User: The target is a cyanobacterial acetyltransferase: MSISSGWKSPEISQAAFVAANAVIIGSVSIAARASIWYGSVVRGDIERIEIGECTNIQDGAILHSDPGMPTILEDHVTVGHRAVIHSAYVERGSLIGIGAIVLNGVRVGTGSIIGAGAVVTKNIPPGSLVVGLPGKVIRQLTSTEITELIEHAEKYYQLALFHATNG

The starting nanobody is: QWQLVESGGGLVQAGGSLRLSCTASGFAIRSFANGWYRQTAGNEREWVAWIDRRGDAVYADSVKGRFTISRDNAKNTVYLQMNSLKPEDTAVYYCAALNIPGGYTILELYWGQGTPVTVSS

In silico complex, binder last:
């Protein structure tokens, strides 16, 4: 159940799947083929949140924005279970691992992987593999690994369609 | 018991070539992304080359065109062919294996013990 009072209504009609227990509040736009999974929180009450095409926000993930610092996810982004993205810009095809945290002002470059549990406090160049606290680039991804990130997001879209008809 | 054992290091003149080997035991190397790092005294390890489970490779800018990473799954071994060696390539070289980077497991680097390479002018 989404409760919205006194805020702009979220624009979610294009989403492939929005779980009934997801909380989506305020200035939120969700593009075609995107999916918002069980127990996630997308709270655009202070500043807008933009979720791009074919982007998936997995179970229990939390998105929020501080004043003047929107959270923007481009297309084909994967936000893993219980990840937190706060006032950050995540470019196309990047994957934010399970339980990872991306903090204010960070830009995650296209086709990057933020490893499970990592805490990212600095901008990440495109095609990076990042681990740890604080997040550190440990190598570049291969072209094949980057392509697999796009394919993964598309597989999640297919899974979202299944959940939309059965859930 | 999972192990990575490097070999092939040594002393070589500038302009020369060396081939490092890294043999895994206890696990199948084809199921991992594999790579080489190097470390000079007083510095952190820096990545040199990686080969993913599909056989695609990526190289650090400092070694592109001179080093080639390859993998022989039947021998459970990863190689680093180092050509046109320079004195600045002098380092201890470490083999690494990484579980598949998908974001759904803790990414763990498994390290070998290292093999020293000295390039003299």
């Amino acid at each position: 159940m989404s409760i919205s009072s006194g805020w702009k209504s979220p624009e979610i009609s294009q989403a492939a799947f929005v779980a009934a227990n997801a909380v989506i509040i305020g200035s939120v736009s969700i593009a075609a083929r995107a999916s918002i999974w069980y127990g996630s929180v997308v709270r655009g009450d202070i500043e807008r949140i933009e979720i791009g095409e074919c982007t998936n926000i997995q179970d229990g993930a939390i998105l929020h924005s501080d004043p003047g610092m929107p959270t923007i996810l481009e297309d084909h982004v994967t936000v893993g279970h219980r990840a937190v993205i706060h006032s950050a810009y995540v470019e196309r095809g990047s994957l934010i691992g399970i339980g990872a945290i991306v903090l204010n002002g960070v830009r995650v470059g296209t086709g990057s992987i933020i490893g499970a549990g990592a805490v990212v406090t600095k901008n990440i160049p495109p095609g990076s593999l990042v681990v740890g606290l604080p997040g550190k680039v440990i190598r570049q991804l291969t072209s094949t690994e980057i392509t697999e990130l796009i394919e993964h997001a598309e597989k999640y879209y297919q899974l979202a369609l299944f959940h939309a008809t059965n859930g | 018991q999972w192990q990575l054992v490097e070999s092939g290091g040594g002393l070589v003149q500038a302009g020369g070539s060396l081939r490092l080997s890294c043999t895994a035991s206890g696990f199948a190397i084809r199921s991992f992304a594999n790579g080489w790092y190097r470390q000079t005294a007083g510095n952190e390890r820096e990545w040199v080359a990686w080969i993913d489970r599909r056989g695609d490779a990526v190289y650090a800018d400092s070694v592109k065109g001179r080093f080639t990473i390859s993998r022989d799954n039947a021998k459970n071994t990863v190689y680093l062919q180092m050509n046109s060696l320079k004195p600045e390539d002098t380092a201890v070289y470490y083999c690494a294996a990484l579980n598949i980077p998908g974001g759904y497991t803790i990414l763990e680097l498994y390290w070998g013990q290292g093999t020293p390479v000295t390039v003299s002018s």

Where do they meet?

Model: The site spans target strand residues from Leu129 to Gln140, helix residues including Thr144, Glu145 and His152, and loop residues including Ile98, Ala116 and Thr142. The binder's framework lies along target residues 136 to 140, CDR2 meets the start of the helix, and CDR3 reaches a largely hydrophobic patch. Numbering is sequential, not by an antibody scheme. All structures and binding changes here are computed, not measured.

User: Binder Asp52 hydrogen-bonds to target Thr142, and binder Tyr104 to target Gln58 and His152. Give me a call on D52G/Y104F: keep, cut, or indifferent?

Model: Cut; predicted binding worsens greatly. The binder shifts to another pose, where Phe104 has no stable contact. Losing both hydrogen-bonding groups may be why.

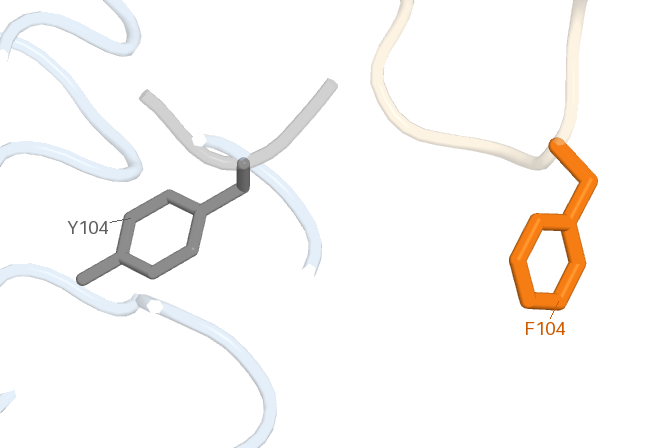
Y104F with the binders superposed, old side chain gray and new orange; target residues, blue elsewhere, are too distant to draw. In every panel, a dashed line is a polar contact in that particular model; the description keeps to bonds found in a majority of the models.

User: Binder Arg54 forms a salt bridge with target Glu148. Say we engineer R54K/Y104T: gain, loss, or no real change?

Model: No real change is predicted. Lysine preserves the bridge, while threonine keeps tyrosine's contact with target Ile98 without its hydrogen bonds, suggesting those are dispensable here.

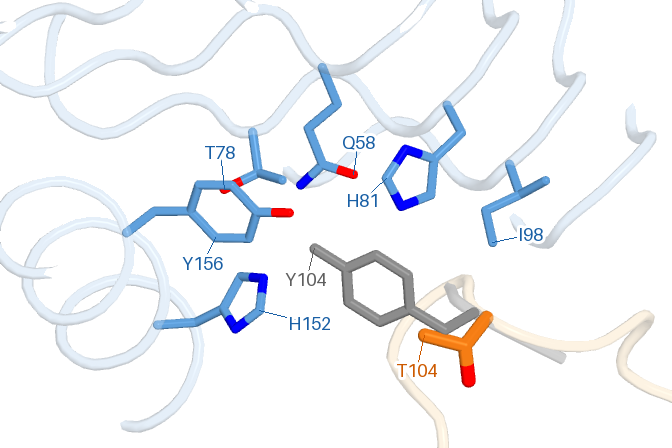
Y104T with target Gln58, Ile98 and His152.

User: Binder Ile100 has no stable contact, and Leu107 rests against target Leu129 and Val131. Does I100L/L107I enhance binding?

Model: Yes, predicted binding is enhanced, and this mutant becomes the reference. Its Leu100 grazes target Leu129, Arg139 and Glu145, while its Ile107 and Pro101 lose their packing. These contacts don't explain the gain.

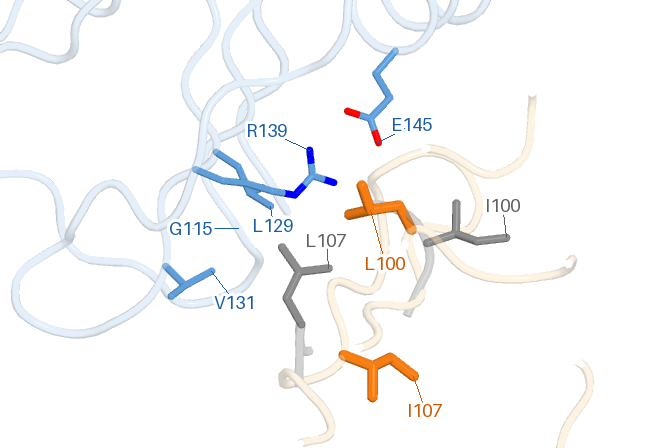
I100L/L107I with target Leu129, Val131, Arg139 and Glu145.

User: Binder Trp50 lies against target Arg139, while Arg53 and Gly102 graze target Glu148 and Leu95, respectively. Should W50Q/R53G/G102Q bind worse than the reference?

Model: Yes, far worse in the prediction, with no reliable pose. Removing the aromatic face against the arginine may contribute, but no substitution is isolated.

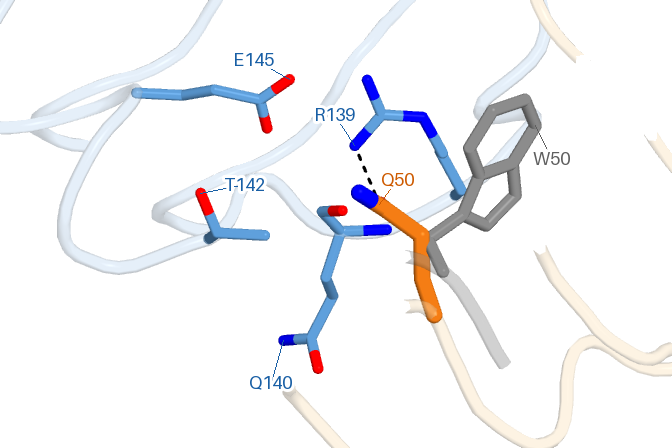
W50Q with target Arg139, Gln140 and Thr142.

User: Binder Arg53 skims target Glu148, and Tyr104 still bonds to target Gln58 and His152. R53K/Y104N: keep, cut, or indifferent?

Model: Indifferent; predicted binding is flat, so the reference stays. Lysine finds no stable partner, asparagine touches target Ile98, and binder Leu100 gains packing, perhaps offsetting the lost bonds.

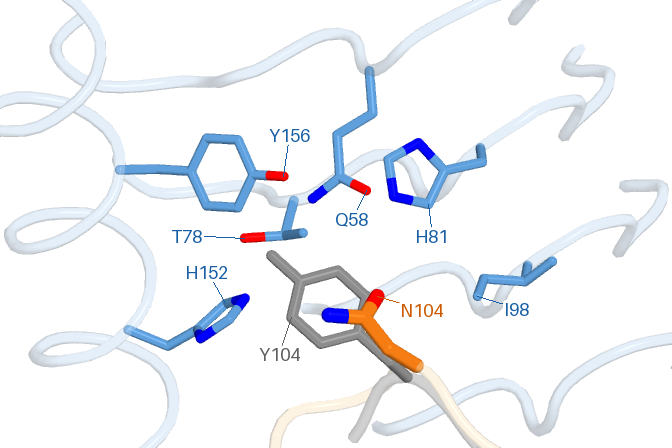
Y104N with target Gln58, Ile98 and His152.

User: Binder Tyr104 also leans on target Ile98, while Ile107 has no stable partner. With Y104T/I107V, gain, loss, or no real change?

Model: A predicted loss. Threonine touches target Ile98 and valine target Val131, but binder Leu109 leaves its contact with target Ile138. Since Y104T is tolerated earlier, the valine or the changed background may matter.

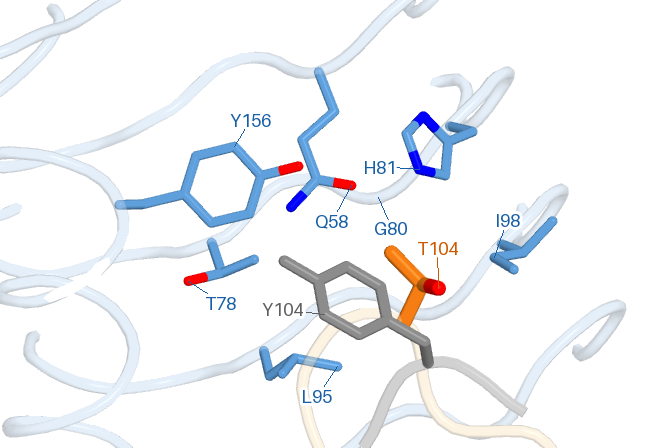
Y104T with target Gln58, His81 and Ile98.

User: Binder Asp52 bonds to target Thr142, and Arg53 brushes target Glu148. Is binding enhanced by D52N/R53H?

Model: No, predicted binding is greatly diminished, and no dependable pose emerges. Asparagine nearly matches aspartate's shape, so the carboxylate may matter, though the histidine could also contribute.

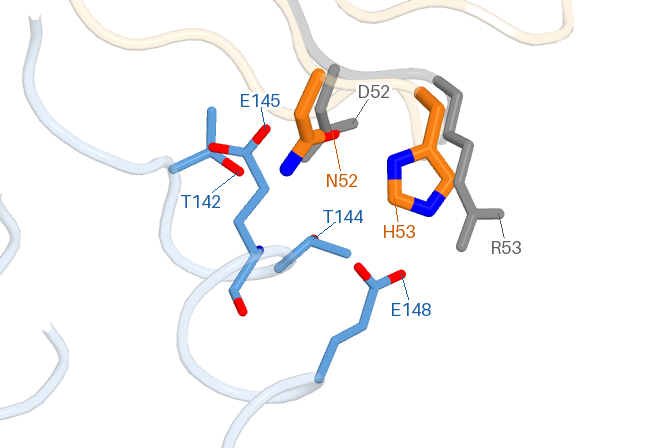
D52N/R53H overlaid on the reference pose, with target Thr142, Glu145 and Glu148.

User: Binder Arg53 brushes target Glu148, while Gly102 and Gly103 skim target Leu95. Should R53Y/G102N/G103D bind worse?

Model: Yes, it is expected to bind far worse. Tyrosine hydrogen-bonds to target Glu148, but the other new residues only graze target His152, and binder Leu109 leaves target Ile138. Replacing both glycines may strain this loop.

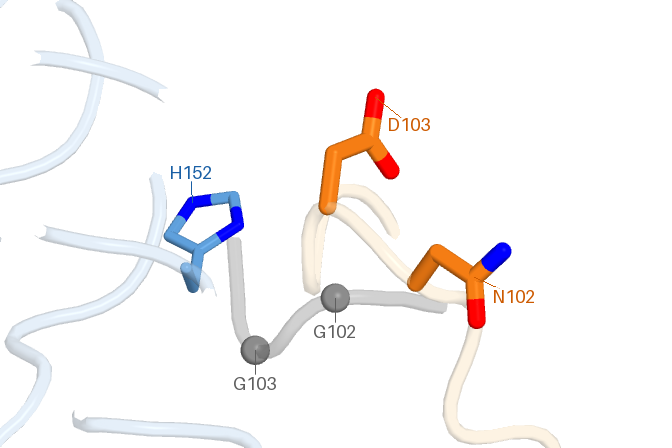
G102N/G103D with the binders superposed, near target His152.

User: Binder Asp56 hydrogen-bonds to the backbone of target Ser143 and Thr144. Replacing it and the same glycines gives D56S/G102S/G103K. Your call?

Model: Cut; modelled binding worsens. Binder Ser56 bonds only to target Ser143, Ser102 has no stable contact, and Lys103 meets target Leu95 and His152. Aspartate suits the exposed backbone amides at a helix's start, and serine probably caps them less well.

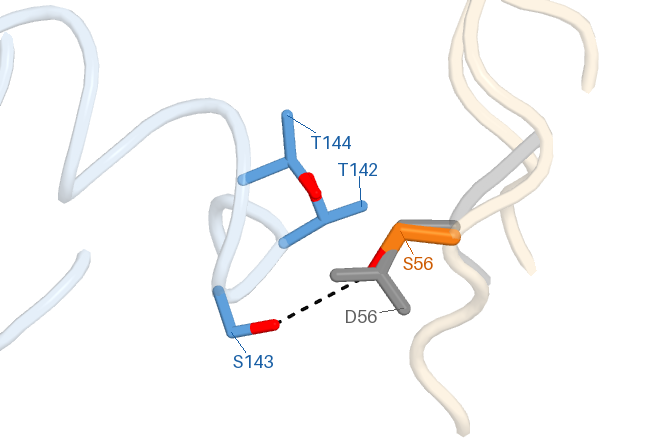
D56S with target Thr142, Ser143 and Thr144.

User: Beside that aspartate, binder Val58 sits against target Gln140 and Thr142. Say we introduce D56L/V58L: gain, loss, or neither?

Model: A large predicted loss, without a trustworthy pose. Leucine cannot supply aspartate's hydrogen bonds, and extra bulk at binder position 58 may fit poorly.

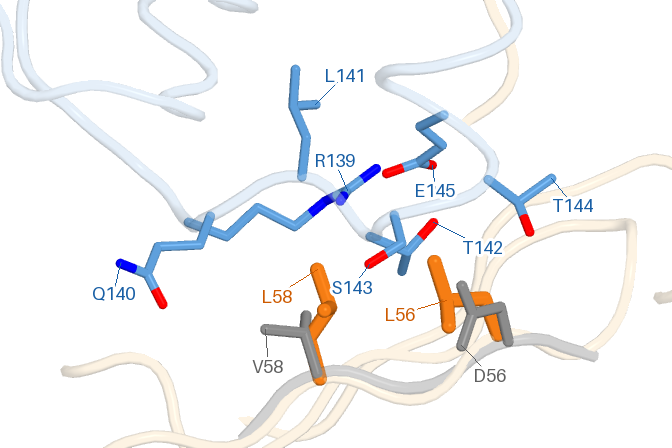
D56L/V58L overlaid on the reference pose, with target Gln140, Thr142 and Thr144.

User: Binder Asp52 bonds to target Thr142, and Leu109 covers target Ile138. Does D52N/L109D enhance binding?

Model: No, computed binding falls sharply, and the placement is uncertain. Losing the carboxylate at 52, putting a charge beside the target's isoleucine, or both could be responsible.

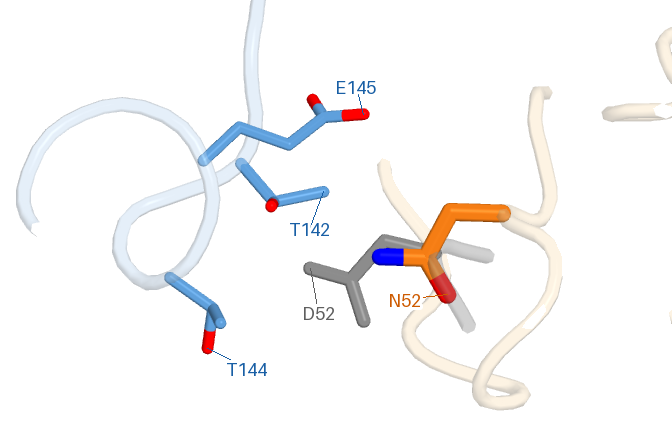
D52N with target Thr142, Thr144 and Glu145.

User: Binder Trp50 contacts target Arg139, while Thr105 has no stable partner. Should W50Y/T105F bind worse?

Model: Yes, far worse by prediction. Yet tyrosine hydrogen-bonds to target Arg139 and Glu145, and phenylalanine brushes target Ala116. The contacts offer no clear cause.

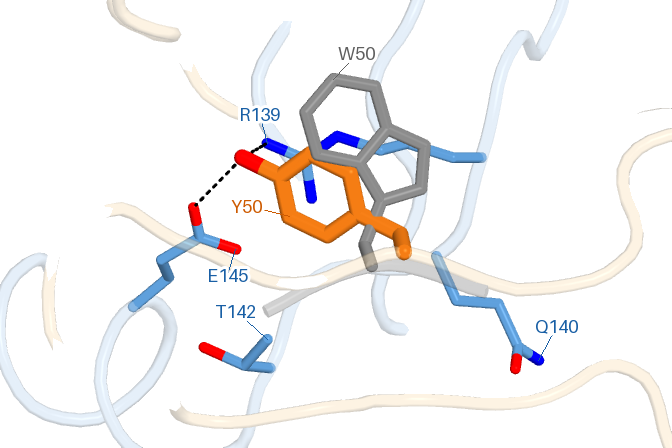
W50Y with target Arg139, Thr142 and Glu145.

User: Binder Gly102 and Ile106 graze target Leu95 and Ala116, respectively, and Tyr104 has its two hydrogen bonds. G102I/Y104T/I106G: keep, cut, or indifferent?

Model: Cut; predicted binding worsens. Binder Ile102 reaches target Leu149 and His152, but binder Thr104 makes only light contact, Gly106 has no stable partner, and Leu109 leaves target Ile138. Those losses may outweigh the new packing.

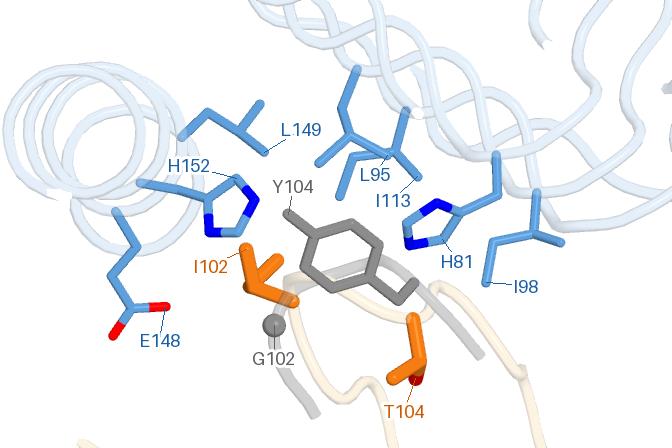
G102I/Y104T with target Ile98, Leu149 and His152.

User: Binder Asp52 bonds to target Thr142, and Tyr104 to target Gln58 and His152. Is D52S/Y104Q a gain, a loss, or neither?

Model: A large computed loss. Serine bonds to target Thr144 instead, glutamine bonds to target Gln58, and binder Leu109 again loses its packing. Serine may be a poor stand-in for the carboxylate.

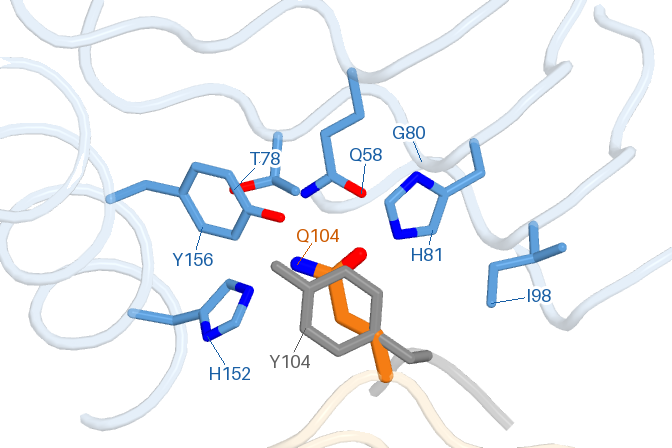
Y104Q with target Gln58, Ile98 and His152.

User: Binder Leu98 skims target Leu129 and Arg139, Gly102 skims target Leu95, and Thr105 lacks a stable contact. Does L98Q/G102L/T105G enhance binding?

Model: Yes, modelled binding is enhanced, making this mutant the reference. Its Gln98 hydrogen-bonds to target Arg139, Leu102 settles against target Leu149 and His152, and Gly105 brushes target Ala116. The new polar bond and hydrophobic packing plausibly both help.

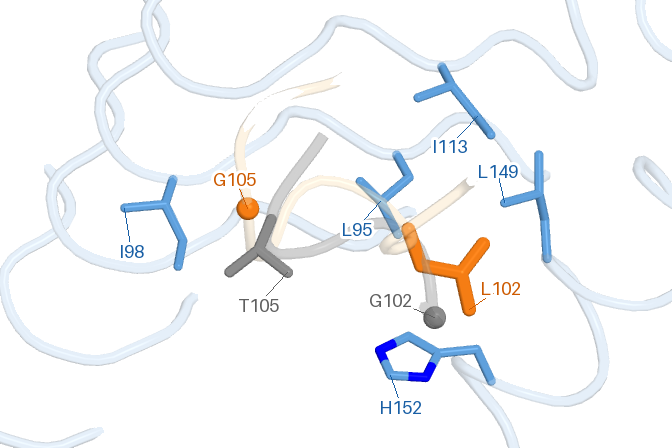
G102L/T105G with target Leu95, Leu149 and His152.

User: Binder Gly103 now shares a backbone hydrogen bond with target Ile98, and Tyr104 still bonds to target Gln58 and His152. Should G103D/Y104Q bind worse?

Model: No, it is predicted to bind better and becomes the reference. Its Asp103 meets target His152, Gln104 takes over the backbone bond to target Ile98, and Gly105 adds one to target Ala116. Both substitutions appear earlier in poorer mutants, so their value probably depends on the accompanying residues.

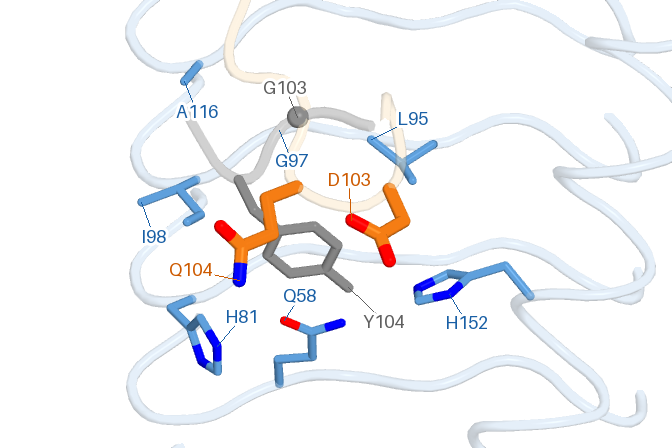
G103D/Y104Q with target Ile98, Ala116 and His152.

User: Binder Asp52 bonds to target Thr142, and Asp103 touches target His152. Your call on D52L/D103S?

Model: Cut; predicted binding worsens greatly, with no credible pose. Leucine's inability to hydrogen-bond at this polar spot is a likely contributor.

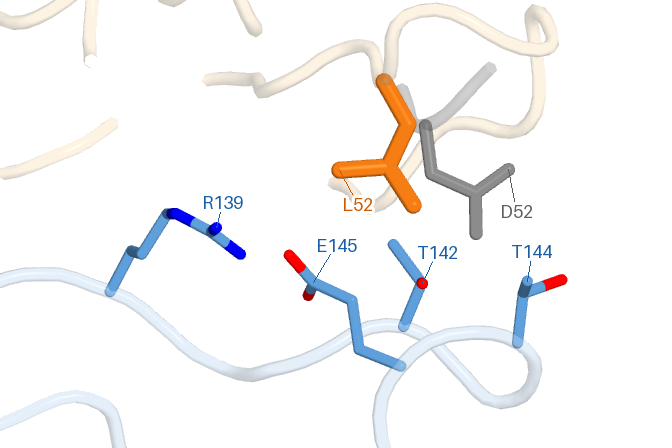
D52L with target Thr142, Thr144 and Glu145.

User: Binder Gln98 bonds to target Arg139, and Ile106 grazes target Ala116. Say we engineer Q98L/I106G: gain, loss, or no real change?

Model: A predicted loss. Leucine only skims target Leu129 and Arg139, and glycine still grazes target Ala116. Binder Leu102 changes partners, and Asp103 leaves target His152. The missing bond or a looser loop could explain it.

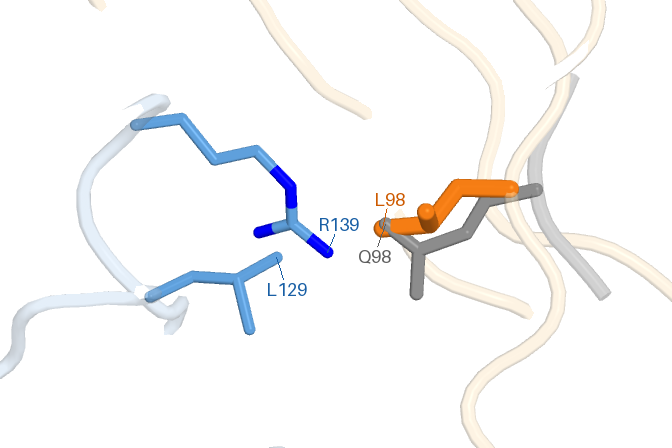
Q98L with target Leu129 and Arg139.

User: Which design is best overall?

Model: The one carrying L98Q/I100L/G102L/G103D/Y104Q/T105G/L107I, which has a confidently modelled interface and is predicted to bind far better than the start.

Its sequence is: QWQLVESGGGLVQAGGSLRLSCTASGFAIRSFANGWYRQTAGNEREWVAWIDRRGDAVYADSVKGRFTISRDNAKNTVYLQMNSLKPEDTAVYYCAAQNLPLDQGIIELYWGQGTPVTVSS

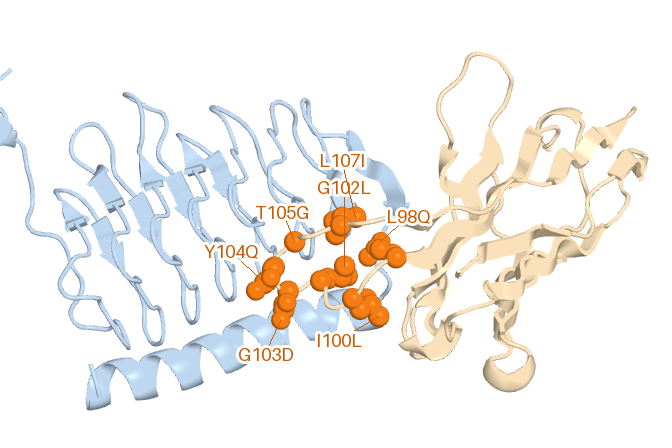
The final complex, target pale blue and binder pale orange, with side chains that differ from the start as orange spheres.

User: What does this target want from a binder?

Model: The predictions favor retaining the framework contacts: binder Tyr37 bonded to the backbone of target Ile138, acidic Glu44 beside target Lys136, and aromatic Trp47 against target Arg139 and Gln140.

In CDR2, they favor Trp50 against target Arg139, compact Val58, and aspartates at 52 and 56 bonding to target Thr142 and Thr144, despite the like charge of target Glu145 near position 52. Every mutant replacing one of these four fares worse, though always alongside other substitutions.

CDR3 has more room for change. The favored combination has polar Gln98 bonding to target Arg139, hydrophobic Leu102 against target Ile113, Asp103 against target His152, and hydrophobic Ile107 against target Leu129 and Val131. The backbones of binder Gln104 and Gly105 bond to target Ile98 and Ala116.

The predictions argue against disturbing those four CDR2 residues and, more tentatively, against glycine at binder position 106. They also caution against judging a substitution by its new hydrogen bonds alone, or apart from its neighbors.